# Substitutions in an antibody Fv modelled against a thiamine-binding domain protein

The target was a thiamine-binding protein domain-containing protein from Negativicutes.

Target sequence: MNTLIALCIAPCGTGDEYAADVAEIVDIIRRSGLKSRTNSMFTEIEGEWDEVMSVVKKATFHFAERGIRTEVIMKADIRPGHTNMMTRKVAAVEDILKK

Starting Fv, numbered sequentially along each chain: VH: QVQLQQSGAELVKPGASVKLSCKASGYTFTSYWMYWVKQRPGQGLEWIGEIYADDGDTNFNEKFKSKATLTVDKSSSTAYMQLSSLTSEDSAVYYCTRGGSFKYWGQGTLVTVSA VL: DIQMTQSPASLSVSVGETVTITCRASENIVIFLAWYQQKQGKSPQLLVYAAKSLKDGVPSRFSGSGSGTQYSLKINSLQSEDFGSYYCQHSRGLPWTFGGGTKLEIK

All structures and outcomes below are computed predictions, unverified by experiment.

## 1. VH Ser31→Thr/Tyr32→Ser

In CDR-H1, Ser31 hydrogen-bonded to target Lys57, and Tyr32 lay against target Phe61 and Glu65. The predicted effect of the pair on binding was unfavorable, so the starting Fv remained the working design. Thr31 preserved the hydrogen bond, but Ser32 only grazed Glu65. Losing the ring that covered Phe61 was the likelier cost.

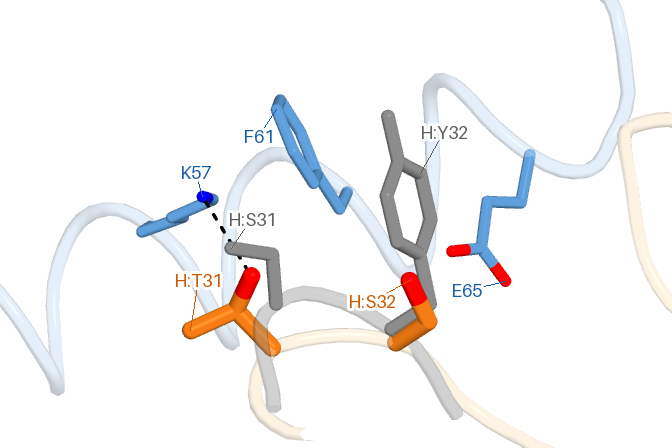
VH Ser31→Thr/Tyr32→Ser beside target Lys57, Phe61 and Glu65, with old side chains gray, new ones orange and target residues blue. Only one of the repeated predictions is pictured each time, with dashes for its possible hydrogen bonds; the text counts only contacts that most of the models share.

## 2. VH Tyr52→Gln/Asp54→Thr

In CDR-H2, Tyr52 rested on target Lys58, and Asp54 hydrogen-bonded to target Ser54. This form performed far worse than the working design in the model. Neither new residue held a contact, the Fv shifted, and VH Arg98 lost its salt bridge to target Glu65. The ring may have helped position the loop along the lysine's aliphatic stem.

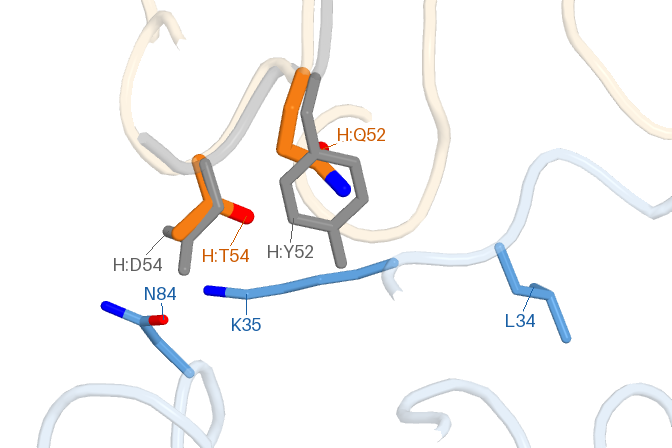
VH Tyr52→Gln/Asp54→Thr near target Leu34, Lys35 and Asn84, with the old binder superimposed on the new pose.

## 3. VH Gly100→Thr/VL Ala50→Pro

VH Gly100, in CDR-H3, brushed target Glu65 and Arg66, while VL Ala50, in CDR-L2, brushed target residues 66–68. The variant was predicted to bind worse and was dropped. Thr100 gained packing and a backbone hydrogen bond with Glu65, but Pro50 made no lasting contact. VH Arg98 lost its salt bridge and VL Ile31 left target Ile68, suggesting that more restrictive residues had reseated the loops.

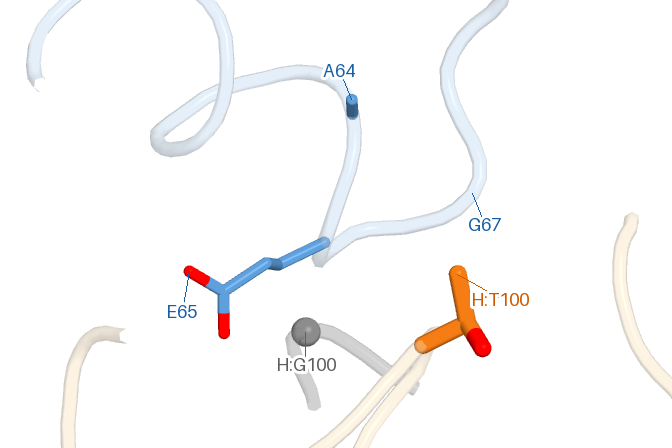
VH Gly100→Thr near target Ala64, Glu65 and Gly67, with the old binder superimposed on the new pose.

## 4. VH Asp55→Glu/VL Phe32→Trp

VH Asp55 formed a salt bridge with target Lys58. VL Phe32, in CDR-L1, nestled among target Thr14, Phe63, Arg66 and Ile68. These substitutions yielded a much looser predicted binder, with no reliable placement on the target. Both preserved chemical character while adding size, so crowding was a plausible but unconfirmed cause.

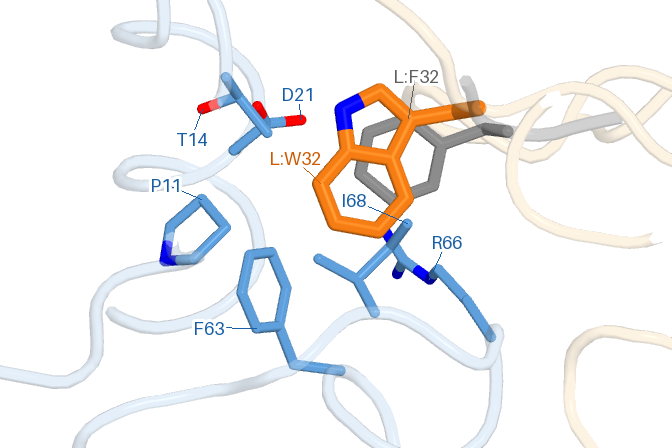
VL Phe32→Trp among target Pro11, Thr14, Asp21, Phe63, Arg66 and Ile68.

## 5. VH Trp33→Leu/Asp55→Gly

Trp33, in CDR-H1, spanned target Ile28, Lys58 and His62 and hydrogen-bonded to the Lys58 backbone. Asp55 paired with that lysine's charge. The computed outcome was a decline in binding. The Fv adopted a different pose, with Leu33 making a backbone hydrogen bond to target Gly33 and Gly55 grazing target Asn84. Removing two partners of Lys58 probably undermined the original site.

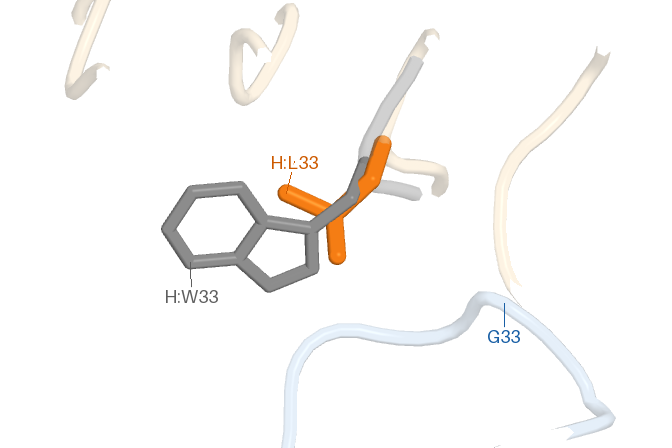
VH Trp33→Leu near target Gly33, with the old binder superimposed on the new pose.

## 6. VL Ile31→Met/Trp96→Asp

Ile31, in CDR-L1, touched target Ile68, and Trp96, in CDR-L3, lay across target His62 and Arg66. The expectation from the model was greatly weakened binding, and no dependable complex emerged. Exchanging a broad indole for a small carboxylate may have left a cavity and a poorly solvated charge, although Met31 could also have contributed.

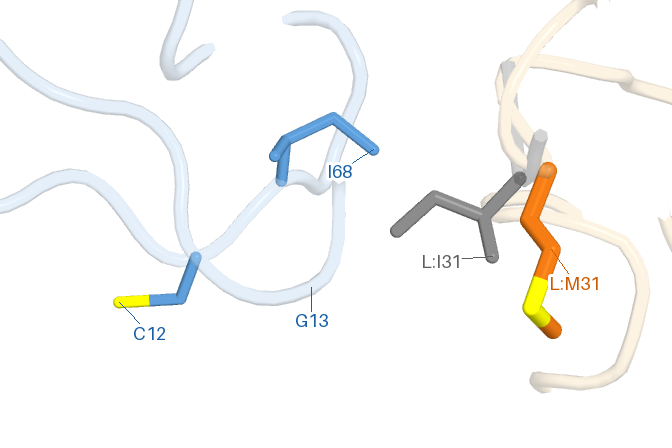
VL Ile31→Met near target Cys12, Gly13 and Ile68, with the variant superimposed on the earlier pose.

## 7. VH Glu50→Asn/Tyr52→Gly

Glu50, at the base of CDR-H2, hydrogen-bonded to target His62, while Tyr52 covered target Lys58. The predicted effect was strongly unfavorable, and the Fv could not be placed with confidence. A shorter amide and a missing ring would presumably withdraw support from two neighboring turns of the target helix.

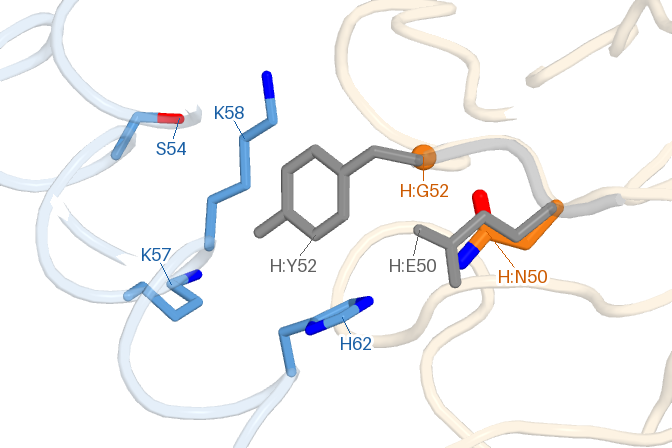
VH Glu50→Asn/Tyr52→Gly near target Ser54, Lys57, Lys58 and His62, with the variant superimposed on the earlier pose.

## 8. VH Asp54→Ser/Asp57→Thr

Asp54 hydrogen-bonded to target Ser54, and Asp57, also in CDR-H2, formed salt bridges with target Arg31 and Lys58. This form was predicted to perform on a par with the working design, which stayed unchanged. The new VH serine made only marginal contact, while Thr57 hydrogen-bonded to Lys58. Both charges seemed dispensable, perhaps because VH Asp55 remained nearby.

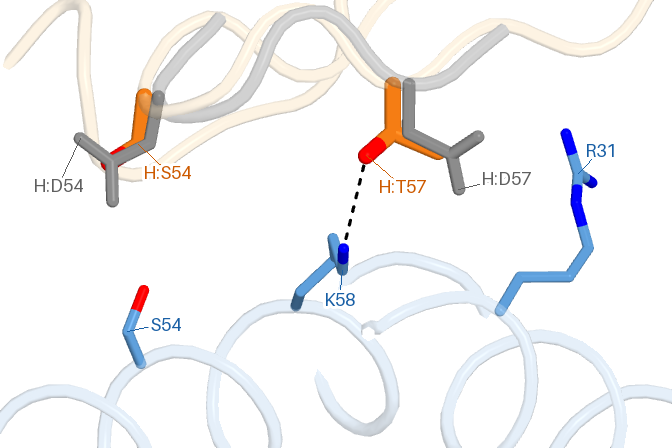
VH Asp54→Ser/Asp57→Thr beside target Arg31, Ser54 and Lys58.

## 9. VH Asp54→Gly/Gly99→Lys

Asp54 engaged target Ser54, and Gly99, in CDR-H3, just reached target Glu65. The variant was predicted to bind far worse, with no trustworthy pose. Since variant 8 had tolerated losing Asp54, suspicion fell on fitting a long cation near target Arg66, though glycine might also have loosened CDR-H2.

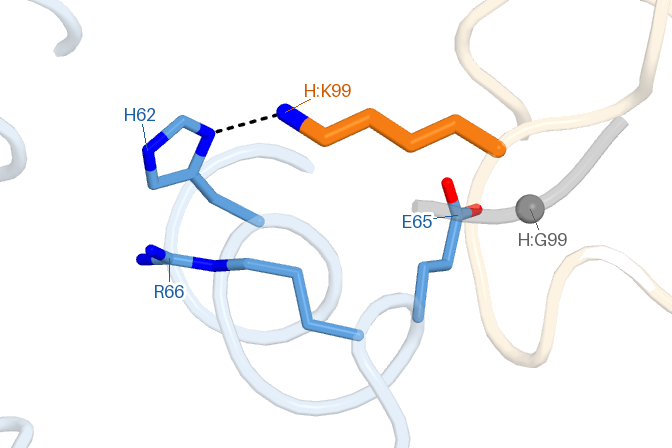
VH Gly99→Lys near target His62, Glu65 and Arg66.

## 10. VL Val30→Lys/Leu94→Phe

Val30, in CDR-L1, touched target Thr14, whereas Leu94, in CDR-L3, had no consistent contact. These substitutions yielded a tighter predicted binder, which became the working design.

Lys30 retained the Thr14 contact, formed a salt bridge with target Asp21 and hydrogen-bonded to the target Glu17 backbone, which VL Arg92 released. Phe94 reached target His62. A cation at an acidic patch and a ring against histidine could each have helped, but their contributions were not separated.

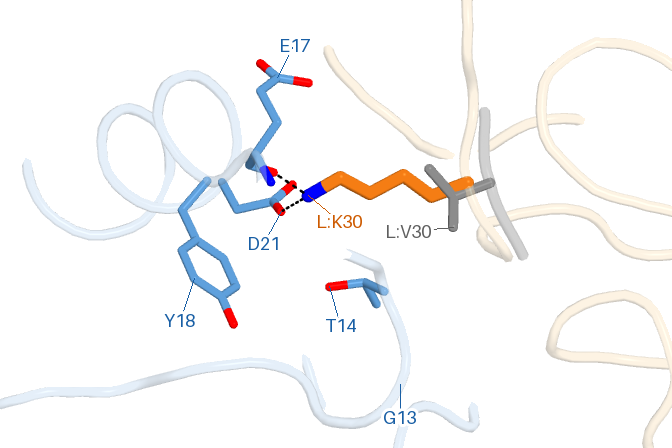
VL Val30→Lys beside target Gly13, Thr14, Glu17, Tyr18 and Asp21.

## 11. VH Tyr32→Arg/Glu50→Ser

Tyr32 lay against target Phe61 and Glu65, and Glu50 bonded to target His62. The computed outcome was a decline. Arg32 kept both contacts, but Ser50 fell short of the target. VH Trp33 also lost its His62 contact and its bond to the target Lys58 backbone, suggesting that the grip on this helix had slackened.

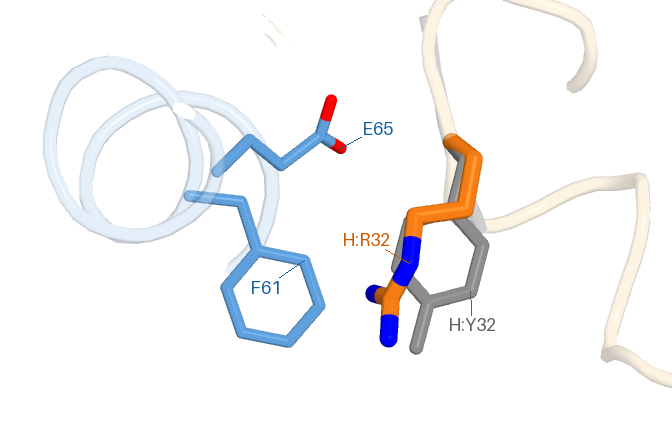
VH Tyr32→Arg beside target Phe61 and Glu65.

## 12. VH Tyr52→Leu/VL Ile31→Val

VH Tyr52 rested on target Lys58, and VL Ile31 now touched target Thr14 as well as Ile68. Binding was expected to weaken sharply, and the model found no credible pose. Both replacements were hydrophobic, so side-chain shape may have mattered, but no contacts were available to explain the result.

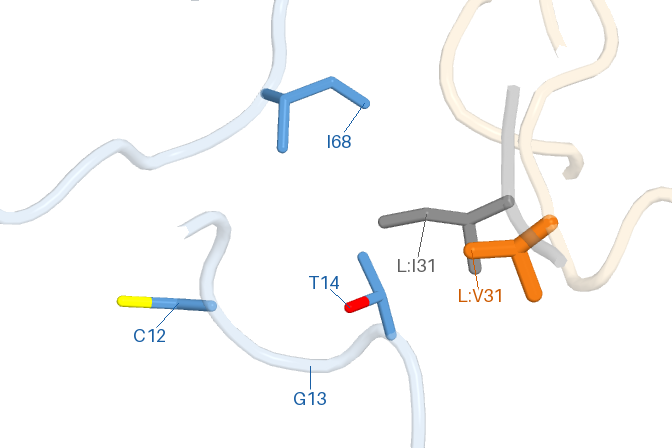
VL Ile31→Val near target Cys12, Gly13, Thr14 and Ile68, with the variant superimposed on the earlier pose.

## 13. VH Ser101→Asn/VL Ile31→Lys

VH Ser101, in CDR-H3, made a backbone hydrogen bond with target Glu65 and leaned on Arg66. VL Ile31 touched target Thr14 and Ile68. The predicted effect was essentially null, and the working design stood. Asn101 kept both interactions, while Lys31 only skimmed target Gly13 and Ile68. Close packing at VL position 31 thus appeared optional, pointing toward the accompanying substitutions in variants 6 and 12.

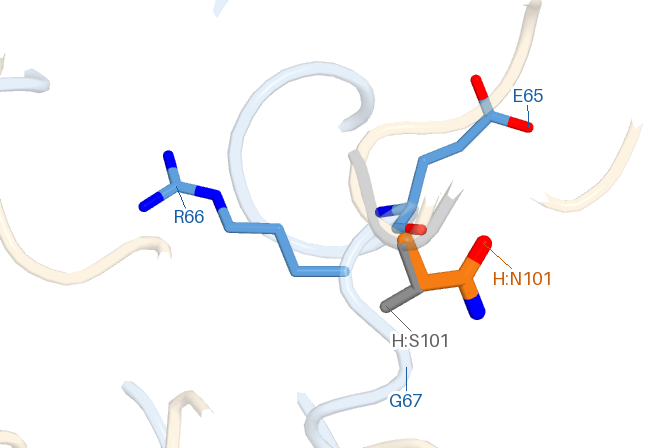
VH Ser101→Asn beside target Glu65, Arg66 and Gly67.

## 14. VH Trp33→Tyr/VL Ala50→Lys

VH Trp33 bridged target Ile28, Lys58 and His62, and VL Ala50 lightly touched target residues 66–68. This form performed worse than the working design in the model. VL Lys50 gained a hydrogen bond to the target Gly67 backbone and contact with Ile68. However, Tyr33 reached only Lys58, and VH Glu50 lost His62. A single ring apparently could not cover the indole's footprint.

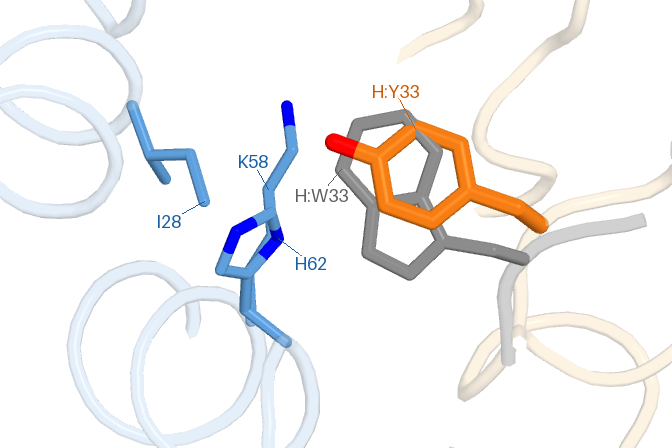
VH Trp33→Tyr beside target Ile28, Lys58 and His62.

## 15. VL Phe32→Tyr/Ser53→Lys

Phe32 now sat among target Thr14, Asp21, Phe63 and Ile68, while Ser53, in CDR-L2, had no stable contact. The variant was predicted to bind better and was kept as the working design.

Tyr32 preserved the packing, also touched target Arg66 and hydrogen-bonded to Asp21, which lost its salt bridge to VL Arg92. Lys53 only grazed target Gly67. The hydroxyl was the likelier source of the gain, supplying a partner for the pocket's carboxylate with little added bulk.

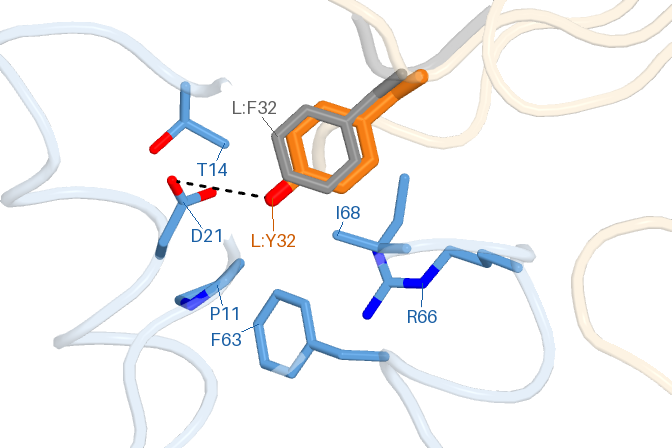
VL Phe32→Tyr among target Pro11, Thr14, Asp21, Phe63, Arg66 and Ile68.

## 16. VL Lys30→Asn/Tyr32→Phe

Both original side chains bonded to target Asp21, and Lys30 also reached the backbones of target Thr14 and Glu17. These substitutions yielded a looser predicted binder. Asn30 held only Thr14, and Phe32 kept its packing without the hydrogen bond. VL Arg92 switched from Glu17 to Asp21, apparently too little to replace two polar partners.

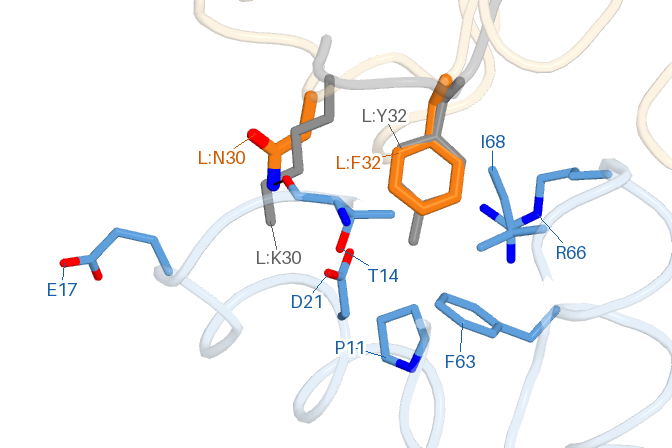
VL Lys30→Asn/Tyr32→Phe beside target Pro11, Thr14, Glu17, Asp21, Phe63, Arg66 and Ile68.

## 17. VH Tyr52→Trp/Gly100→Arg

Tyr52 covered target Lys58, and Gly100 now shared a backbone hydrogen bond with target Glu65. The computed outcome was a steep decline. Trp52 still touched Lys58, and Arg100 hydrogen-bonded to target His62 while lying against Glu65 and Arg66. Yet VH Glu50 lost its bond to His62, and VH Trp33 lost contact with it. The arginine's new interactions probably displaced more useful ones.

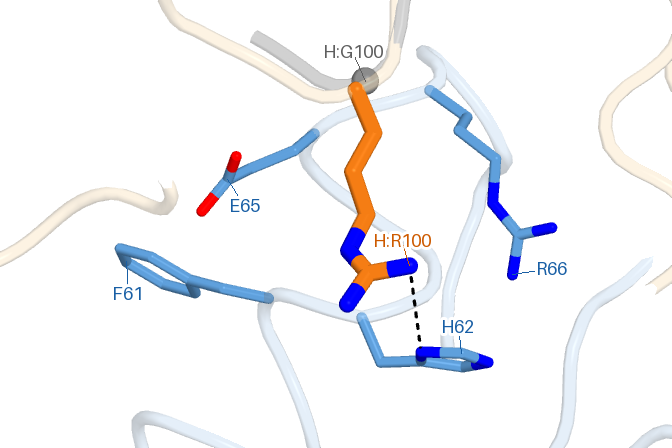
VH Gly100→Arg beside target Phe61, His62, Glu65 and Arg66.

## 18. VH Ser101→Thr/VL Tyr32→Phe

VH Ser101 hydrogen-bonded to the backbones of target Glu65 and Arg66, and VL Tyr32 bonded to target Asp21. Binding was expected to weaken. Thr101 lost the hydrogen bond to Arg66, and Phe32 lost the Asp21 bond and its contact with target Thr14. VL Arg92 again took up Asp21. Together with variant 16, this suggested a role for the tyrosine hydroxyl without isolating it.

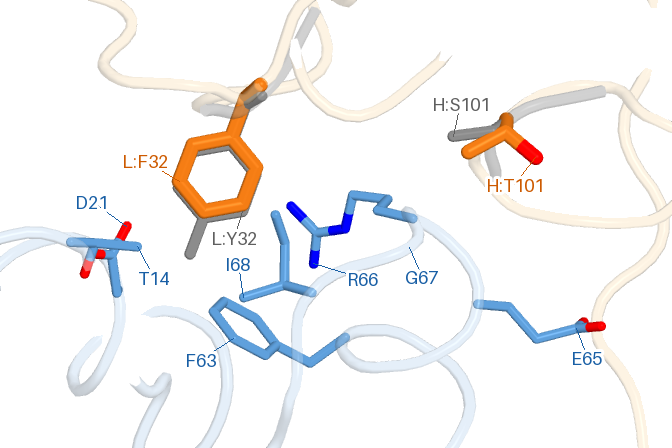
VH Ser101→Thr/VL Tyr32→Phe beside target Thr14, Asp21, Phe63, Glu65, Arg66, Gly67 and Ile68.

## What the target wants from a binder

The best design was variant 15, carrying VL Val30→Lys/Phe32→Tyr/Ser53→Lys/Leu94→Phe with VH unchanged. It was predicted to bind better than the starting Fv, with moderate confidence in the interface.

Final sequence: VH: QVQLQQSGAELVKPGASVKLSCKASGYTFTSYWMYWVKQRPGQGLEWIGEIYADDGDTNFNEKFKSKATLTVDKSSSTAYMQLSSLTSEDSAVYYCTRGGSFKYWGQGTLVTVSA VL: DIQMTQSPASLSVSVGETVTITCRASENIKIYLAWYQQKQGKSPQLLVYAAKKLKDGVPSRFSGSGSGTQYSLKINSLQSEDFGSYYCQHSRGFPWTFGGGTKLEIK

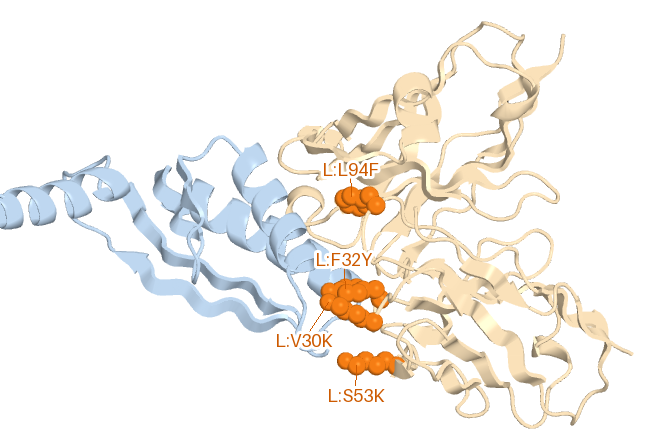
The final complex, with the target pale blue, the binder pale orange and side chains that differ from the start as orange spheres.

Along the target helix bearing Lys58, Phe61 and His62, the predictions favored broad aromatic surfaces: VH Tyr32, Trp33 and Tyr52, with VL Trp96 and possibly Phe94. They also favored retaining the polar pairings of VH Glu50 with His62, VH Asp55 with Lys58 and VH Arg98 with target Glu65. Near the helix end, they favored glycines at VH 99 and 100 and a small polar residue, serine or asparagine, at VH 101.

At the target's acidic Glu17–Asp21 patch, the predictions favored cations and hydrogen-bond donors. VL Lys30 supplied a charge, while VL Tyr32 joined a hydroxyl to a ring that fitted against target Phe63 and Ile68. VH 54 and 57 and VL 31 tolerated some change.

The predictions argued against shrinking the aromatic contacts, replacing VH Tyr52, enlarging VL 32 to tryptophan or forcing long cations into CDR-H3. Because every variant carried two substitutions, these preferences remained inferences about the individual positions.